# Side-chain swaps in a nanobody against an Azospira inquinata copper-binding protein

The target is a copper-binding protein from Azospira inquinata.

Target sequence: MSPIPIAGQGTVPAESEAPAIPALIRKVDIAKARVMLTHAPVPSLHMSAMTMYFPVKDPAQLQGLKPGMKVQVVFSEREGRVEVAGIRAEE

Starting nanobody, numbered sequentially rather than by an antibody scheme: QVQLVESGGGLVRTGGSLRLSCAASGSGFIIPVTKWYRQAPGLQREWIATISSNGGEDYASSVEGRFTGSRENEETVYLYLNNLEPEDTAVYYCEVLIDETMRMYWGQGTQVTVSS

Predicted starting complex, target first:
């Protein structure tokens, strides 16, 4: 297995043990590097299912994502900030 | 700039009740998620409840059925502590997510002491 997986290619990064969370894209804001998601509960952050904007760690991962797409999302918290660490389209 | 204040703690007898509040002061930020934690002396901080702006409520099994959260308004969340036992003695903290910054903020905590 590669020790450094490539994010956004339909694989879960090997360096991340956080589970992917299913979500639906509502809006994509490339200029502000954020995505509005309706997401399933996030147990690792004790967050309920909800719809809100999240900043994206790597803005390149937003390429090709559009409203209405189903995605798998890896959330992280870094220095108190909640962000999308990885996001990939389903199917 | 954001000031987060827990209040409502105090000394109460076994079987008693308290209402804790978590209030964000400052400019009317949107708070989509409020979490409650507690920390007893010498123990790790324990998550006990999450209250979401969409009405979602989640509780740790240790408090489910005894503790109930409610959202008062966009800046204040309550946690009702019922049927308190000495084991509930701890400092209670809230942690809020502020939508504008996407950061989590903690308060300084409020002491709950349950006497037998």

Every structure and effect here comes from comparing computed models, and none is measured.

## Pro32Tyr/Gly56Gln/Thr101Ile

Predicted affinity after Pro32Tyr/Gly56Gln/Thr101Ile stands far below that of the starting sequence. In the parent, CDR1 Pro32 rests on target Met52, while CDR2 Gly56 and CDR3 Thr101 only graze target Ser48 and Arg81, respectively. The mutant cannot be placed reliably on the target, and no single swap can be blamed.

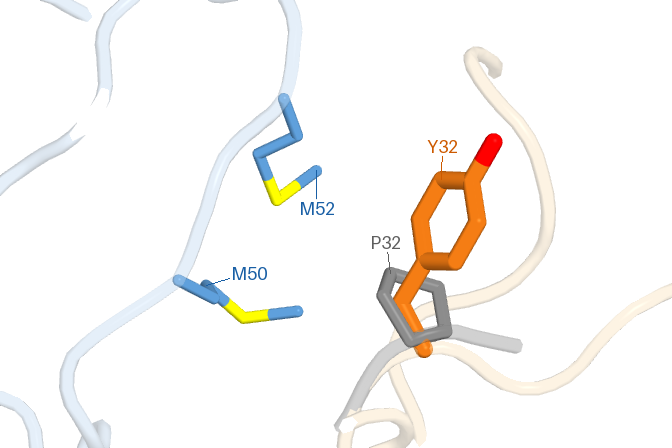
Pro32Tyr laid onto the parent's pose near target Met50 and Met52, with the old side chain gray, the new one orange and target residues blue. In every panel, a dashed line is a polar contact in that particular model; the text counts only contacts that most of the models share.

## Pro32Ala

What Pro32Ala does to modelled binding is weaken it sharply. No trustworthy pose remains. In this background the proline may matter for its contact with target Met52, or because its ring restrains CDR1.

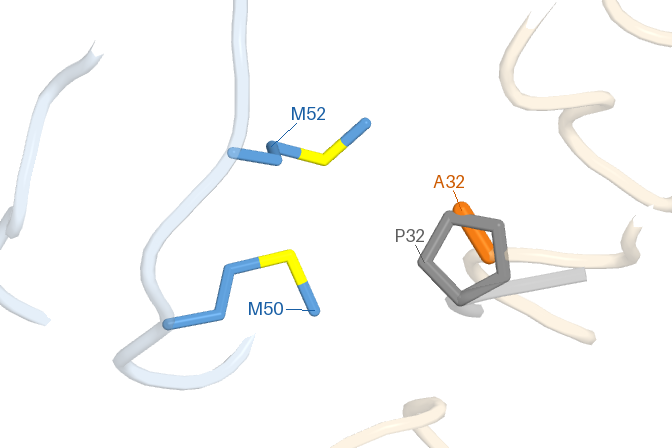
Pro32Ala beside target Met50 and Met52.

## Pro32Tyr/Val33Trp/Asn54Ile

With Pro32Tyr/Val33Trp/Asn54Ile, the binder's predicted hold on the target loosens greatly. The parent's Val33 sits against target Met47 and Met50, and its Asn54 hydrogen-bonds to the backbone of target Ala49. Two large aromatics could crowd CDR1, and isoleucine has no polar group for that bond, but without a dependable pose these remain guesses.

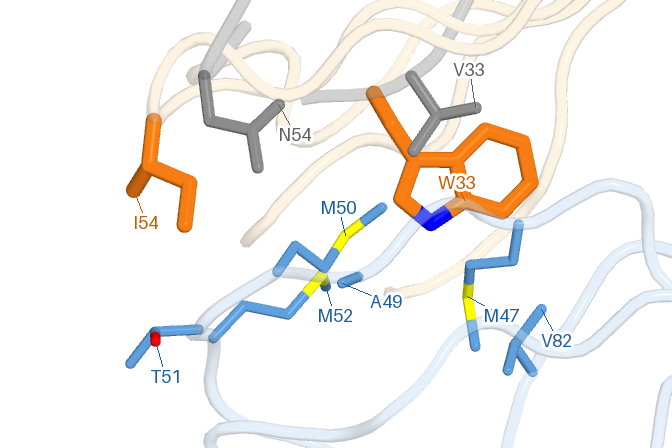
Val33Trp and Asn54Ile with target Met47, Ala49, Met50 and Met52.

## Met104Ile

In terms of computed binding, Met104Ile is neither a gain nor a loss. This CDR3 position keeps its backbone hydrogen bond to target Gly80 and its contact with Val82, and the branched side chain adds packing on target Glu77, Gly80 and Arg81. Binder Leu97 and Arg103 lose some packing, which may cancel the benefit. The parent sequence stays.

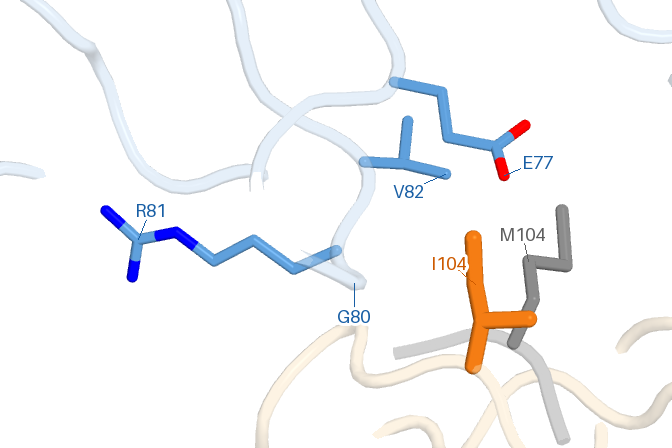
Met104Ile among target Glu77, Gly80, Arg81 and Val82.

## Pro32Ala/Ser52Ala/Met104Ile

For Pro32Ala/Ser52Ala/Met104Ile, the predicted verdict is a gain, and this becomes the parent sequence. Ala32 still lies against target Met52, and Ile104 repeats its broader packing. In CDR2, Ala52 gives up the serine's hydrogen bond to target Ser48, while binder Lys35 gains a salt bridge to target Glu77.

Alone, Pro32Ala is very costly and Met104Ile is neutral, so either Ser52Ala or the combination makes the difference. The contacts do not show why Ala32 is now tolerated.

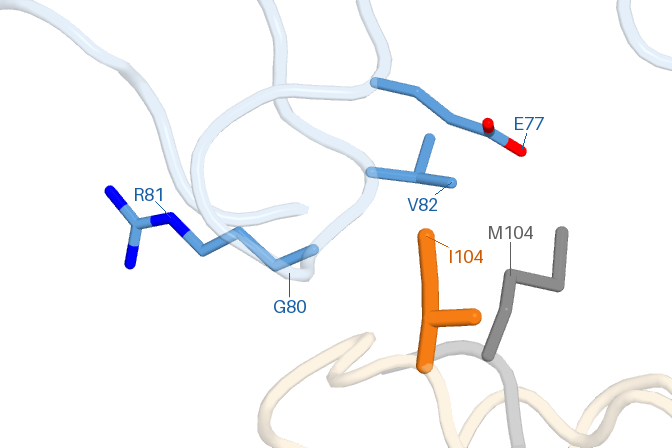
Met104Ile in this mutant, with target Glu77, Gly80, Arg81 and Val82.

## Ser53Met/Asp58Ile/Asp99Pro

Relative to the parent sequence, Ser53Met/Asp58Ile/Asp99Pro is predicted to disfavor complex formation. Binder positions 53 in CDR2 and 99 in CDR3 lose their faint contact with target Met52, and Ile58 only brushes the target's His46 to Ser48 loop. The added hydrophobic surface apparently finds little to cover, and the salt bridge from binder Lys35 disappears.

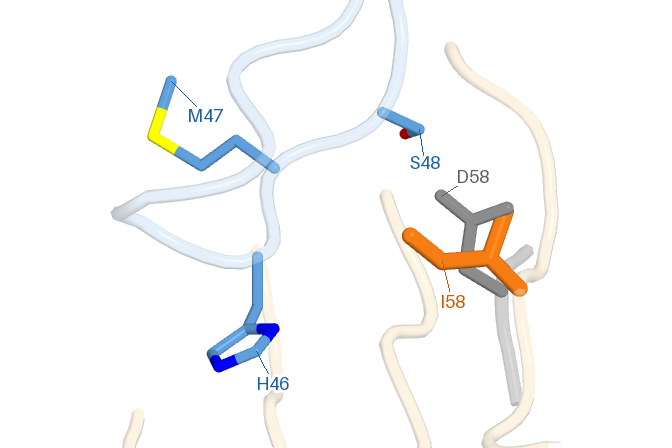
Asp58Ile near target His46, Met47 and Ser48.

## Asp99Glu

Expected affinity after Asp99Glu stands below that of the parent sequence. The charge is the same, but the longer side chain has no lasting target contact and the pose shifts. Binder Lys35 loses its salt bridge, and target Arg81 packs against binder Arg103 instead of Ile104. The cost looks indirect, since Asp99 hardly reaches target Met52 to begin with.

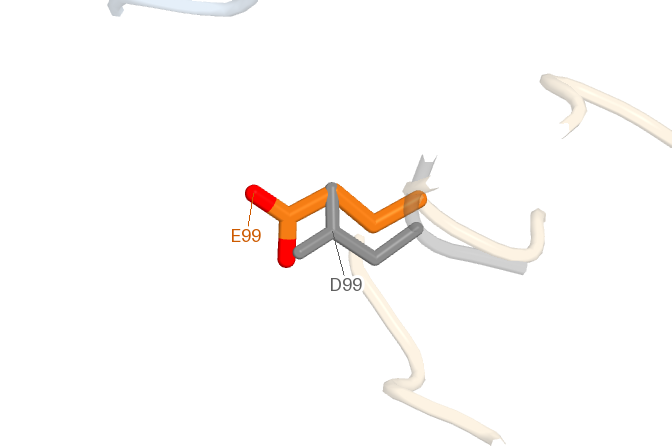
Asp99Glu with the old binder laid onto the new pose and no target residue close enough to draw.

## Ser53Arg/Gly56Tyr/Ile104Leu

Ser53Arg/Gly56Tyr/Ile104Leu weakens predicted binding considerably. Tyr56 gains packing on target Ser48, but Arg53 finds no steady partner. Leu104 keeps the backbone bond while losing packing on target Gly80 and Arg81, and binder Val33 comes away from target Met50. Leucine's different branching may fit less well, though this mutant does not isolate it.

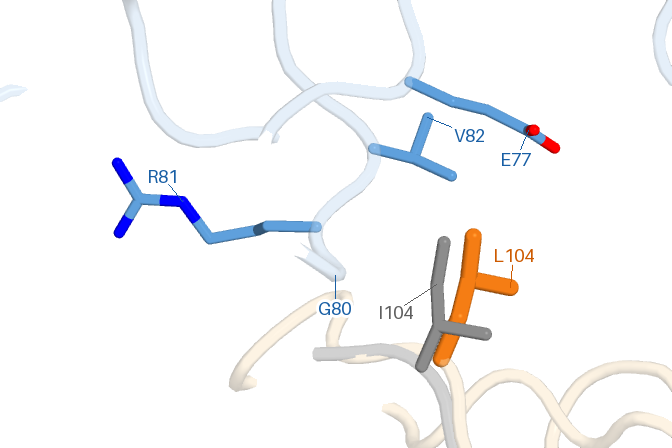
Ile104Leu with target Glu77, Gly80, Arg81 and Val82.

## Ser53Val/Leu97Ile/Thr101Asp

With Ser53Val/Leu97Ile/Thr101Asp, the modelled hold on the target loosens. Leu97 in CDR3 nestles against target Val82, whereas Ile97 scarcely reaches it, suggesting that shape matters here as well as hydrophobicity. Val53 makes no persistent contact, and Asp101, like the threonine, only skims target Pro55 and Arg81.

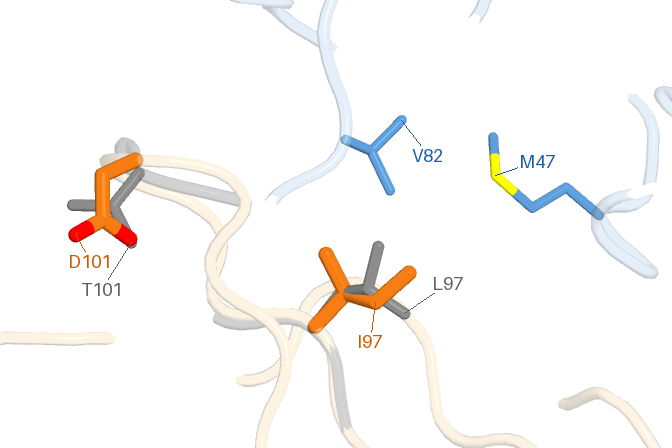
Leu97Ile and Thr101Asp with target Met47 and Val82, the old binder laid onto the new pose.

## Asn54Thr/Asp58Ser/Arg103Leu

For predicted binding, Asn54Thr/Asp58Ser/Arg103Leu is neither a step forward nor a step back, so it is not kept. Thr54 trades the hydrogen bond to the target's Ala49 backbone for packing on target Met52, and Ser58 stays peripheral. Leu103 loses the arginine's bond to the backbone of target Glu79. The new packing may offset the lost polar contacts.

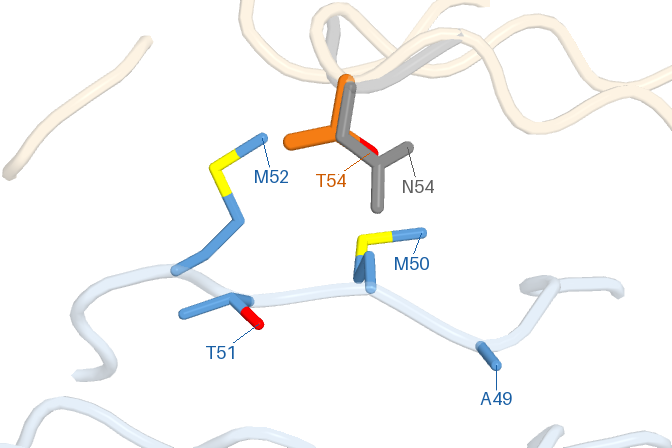
Asn54Thr beside target Ala49, Met50, Thr51 and Met52.

## Val33Ile/Gly56Ile/Asp99Glu

Val33Ile/Gly56Ile/Asp99Glu comes out as a computed gain, and all three swaps enter the parent sequence. The slightly larger Ile33 reaches target Met47 as well as Met50, and Ile56 lays a side chain on target Ser48, which glycine only grazes. Binder Ala52 and Arg103 also gain packing, although the Lys35 salt bridge and some Ile104 packing go.

Glu99 remains at the margin of target Met52. Since that swap is unfavorable alone, the isoleucines are the likelier contributors, but neither is tested separately.

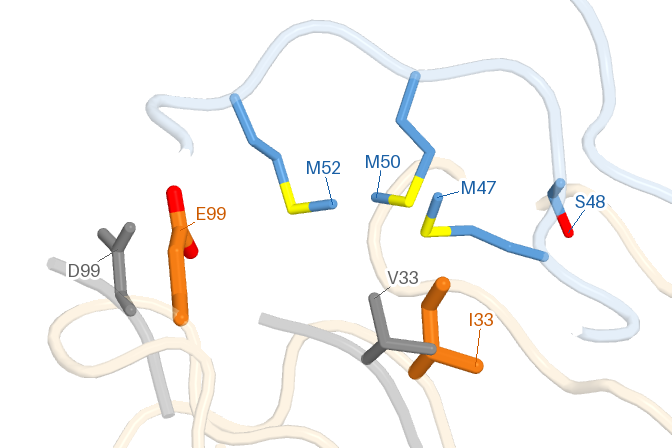
Val33Ile and Asp99Glu with target Met47, Ser48, Met50 and Met52.

## Ile56Leu/Thr101Gln/Arg103Asn

Relative to the new parent, Ile56Leu/Thr101Gln/Arg103Asn strongly disfavors the complex in the predictions. Leu56 still covers target Ser48, and Gln101 makes only glancing contacts. The clearest loss is at binder position 103, where the short asparagine neither bonds to target Glu79 nor lies along Arg81. Yet an earlier mutant drops this arginine without net cost, and the Lys35 salt bridge returns here, so the contacts explain the size of the fall poorly.

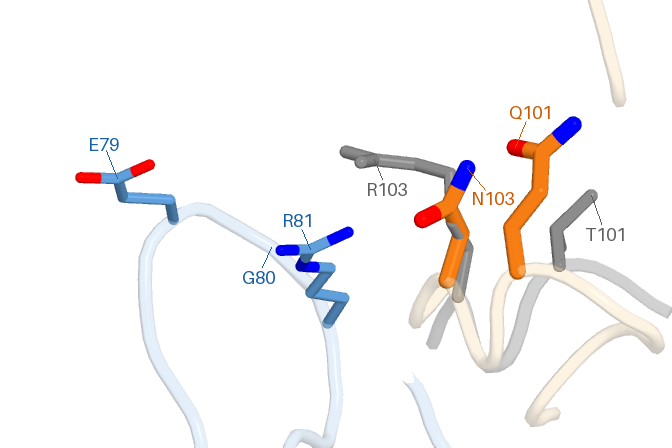
Arg103Asn and Thr101Gln near target Glu79, Gly80 and Arg81.

## Thr50Pro/Asn54Gln/Ile104Leu

Computed affinity after Thr50Pro/Asn54Gln/Ile104Leu falls far below the parent's, with no reliable pose. In the parent's CDR2, Thr50 and Asn54 hydrogen-bond to the target backbone at His46 and Ala49. Proline removes the hydroxyl and could distort the binder's strand, while glutamine moves the amide outward. Leu104 again appears in a poor mutant, but its share is unknown.

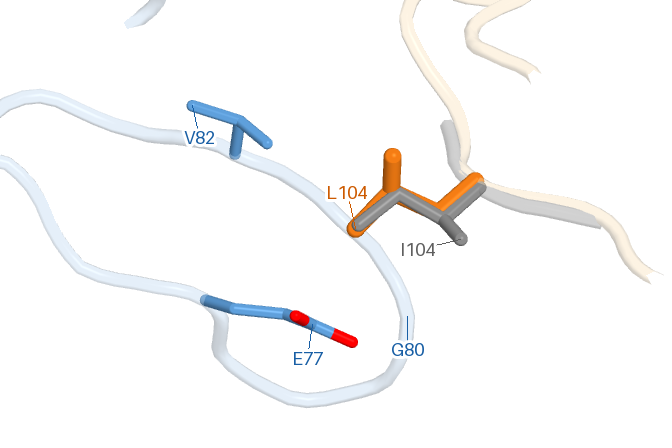
Ile104Leu laid onto the parent's pose, with target Glu77, Gly80 and Val82.

## Ile33Leu/Ile56Trp/Ile104Val

Ile33Leu/Ile56Trp/Ile104Val leaves modelled binding about as it is, and the parent stays. Leu33 keeps target Met47 but loses Met50, Trp56 rests on target Ser48, and Val104 keeps target Glu77 and the Gly80 bond but loses Val82. Binder Ala32 picks up target Met52, perhaps in compensation. Together, these sites seem to allow some variety in hydrophobic shape.

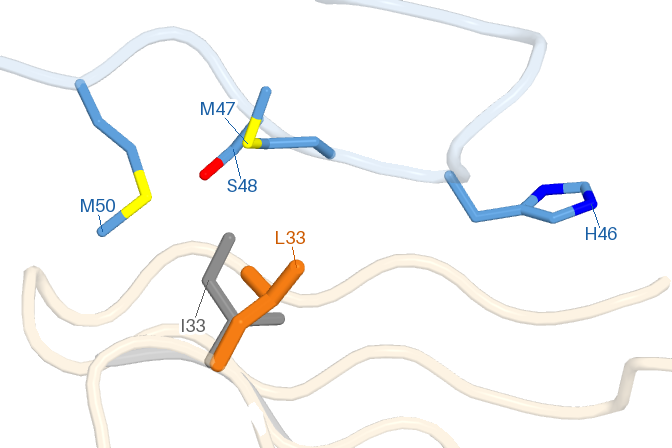
Ile33Leu with target His46, Met47, Ser48 and Met50.

## Thr50Tyr

With Thr50Tyr, the binder's predicted hold tightens, and the swap joins the parent sequence. Threonine offers a hydrogen bond to the backbone of target His46. Tyrosine instead spreads its ring over target His46, Met47 and Ser48 and hydrogen-bonds to both the backbone and side chain of Ser48. A broad ring with a polar tip plausibly suits a loop that offers both packing surface and polar groups. Binder Lys35 now bonds to the His46 backbone, while Ile33 loses target Met50.

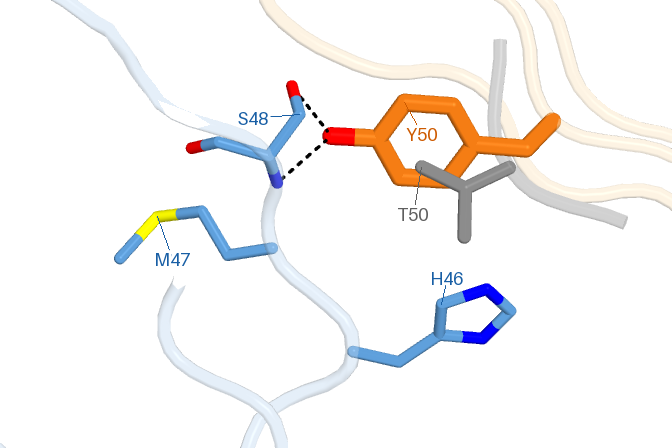
Thr50Tyr against target His46, Met47 and Ser48.

## Leu97Pro

In terms of expected binding, Leu97Pro is a large step backward, and the complex has no convincing pose. Proline probably forfeits the leucine's packing on target Val82, and its constrained backbone may also misshape CDR3.

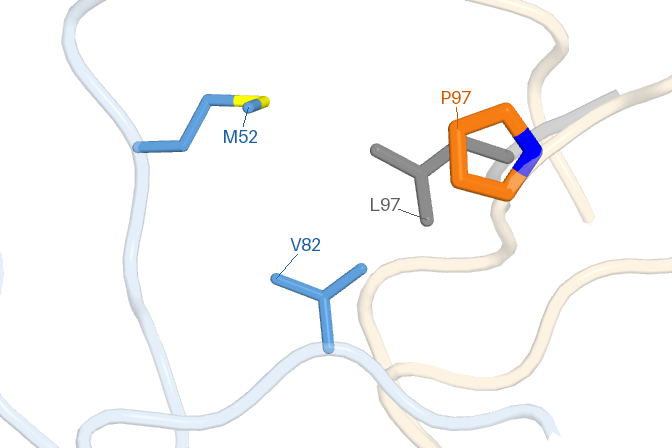
Leu97Pro laid onto the parent's pose, with target Met52 and Val82.

## Ala52Tyr

The predicted verdict on Ala52Tyr is a heavy loss. The binder's alanine methyl sits directly against target Met50, so there is probably no room for a ring. That is an inference from the parent, since the mutant's placement is uncertain.

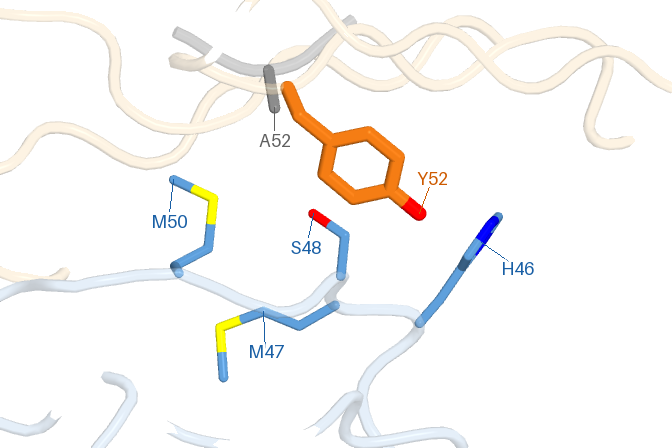
Ala52Tyr laid onto the parent's pose, with target His46, Met47, Ser48 and Met50.

## Tyr50Phe

Relative to the parent sequence, Tyr50Phe is predicted to disfavor complex formation strongly. Only the hydroxyl is removed. The ring still meets target Met47 and Ser48, but its hydrogen bonds to Ser48 and its packing on His46 vanish. Binder Lys35 and Asn54 also lose their bonds to the target backbone at His46 and Ala49. New packing on target Met50 does not make up for this, suggesting that the hydroxyl holds a wider polar network in register.

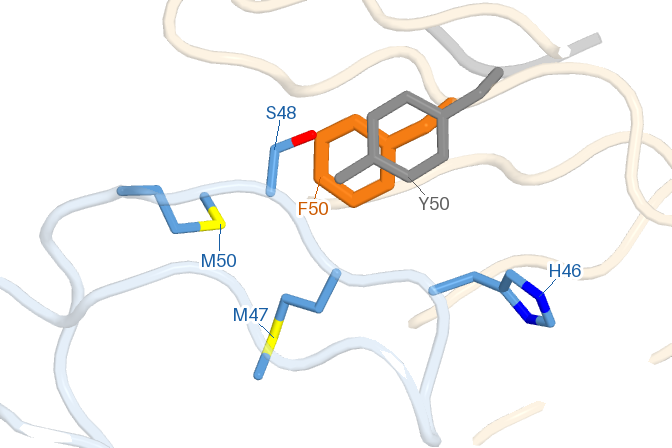
Tyr50Phe with target His46, Met47, Ser48 and Met50.

## What this target wants from a binder

The best design carries Pro32Ala/Val33Ile/Thr50Tyr/Ser52Ala/Gly56Ile/Asp99Glu/Met104Ile. It is predicted to bind far better than the start, with a confidently modelled interface.

Final sequence: QVQLVESGGGLVRTGGSLRLSCAASGSGFIIAITKWYRQAPGLQREWIAYIASNGIEDYASSVEGRFTGSRENEETVYLYLNNLEPEDTAVYYCEVLIEETMRIYWGQGTQVTVSS

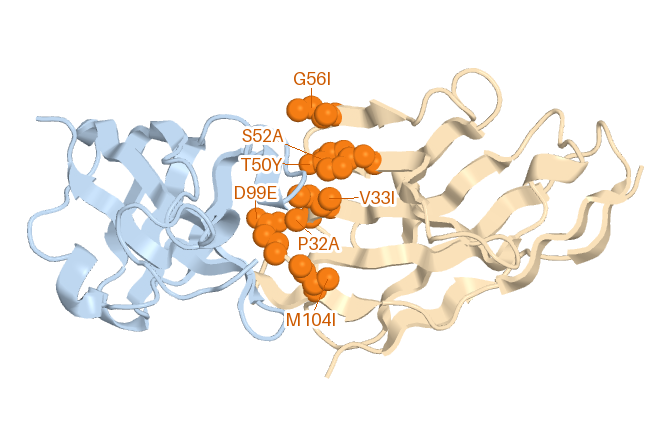
The whole final complex, with the target pale blue, the binder pale orange and side chains that differ from the start as orange spheres.

The predictions favor a binder that grips two patches. Along the target's Leu45 to Met50 stretch, they favor tyrosine at binder position 50, hydroxyl included, and a small residue such as alanine at 52. Hydrophobic side chains at binder positions 33 and 56 cover target Met47 and Ser48. Binder Lys35 and Asn54 supply hydrogen bonds to the target backbone, and framework Trp47 leans on target His46.

On the other patch, CDR3 pairs backbone to backbone with target Val82 and Gly80 through binder Met102 and Ile104. Met102 also covers target Met52, Phe54 and Pro55, though it is never varied. The models favor leucine at binder position 97 and accept isoleucine, methionine or, in one combination, valine at 104. Arginine at 103 reaches the target's Glu79 backbone, but the evidence that it is needed is mixed.

The predictions argue against bulk at binder position 52, phenylalanine at 50 and proline at 97. Every mutant with a new proline, Tyr32, Leu104 or a larger residue at 53 also fares worse, although mostly alongside other swaps. Background matters too: Pro32Ala and Asp99Glu each lower predicted binding alone, yet both belong to the best design.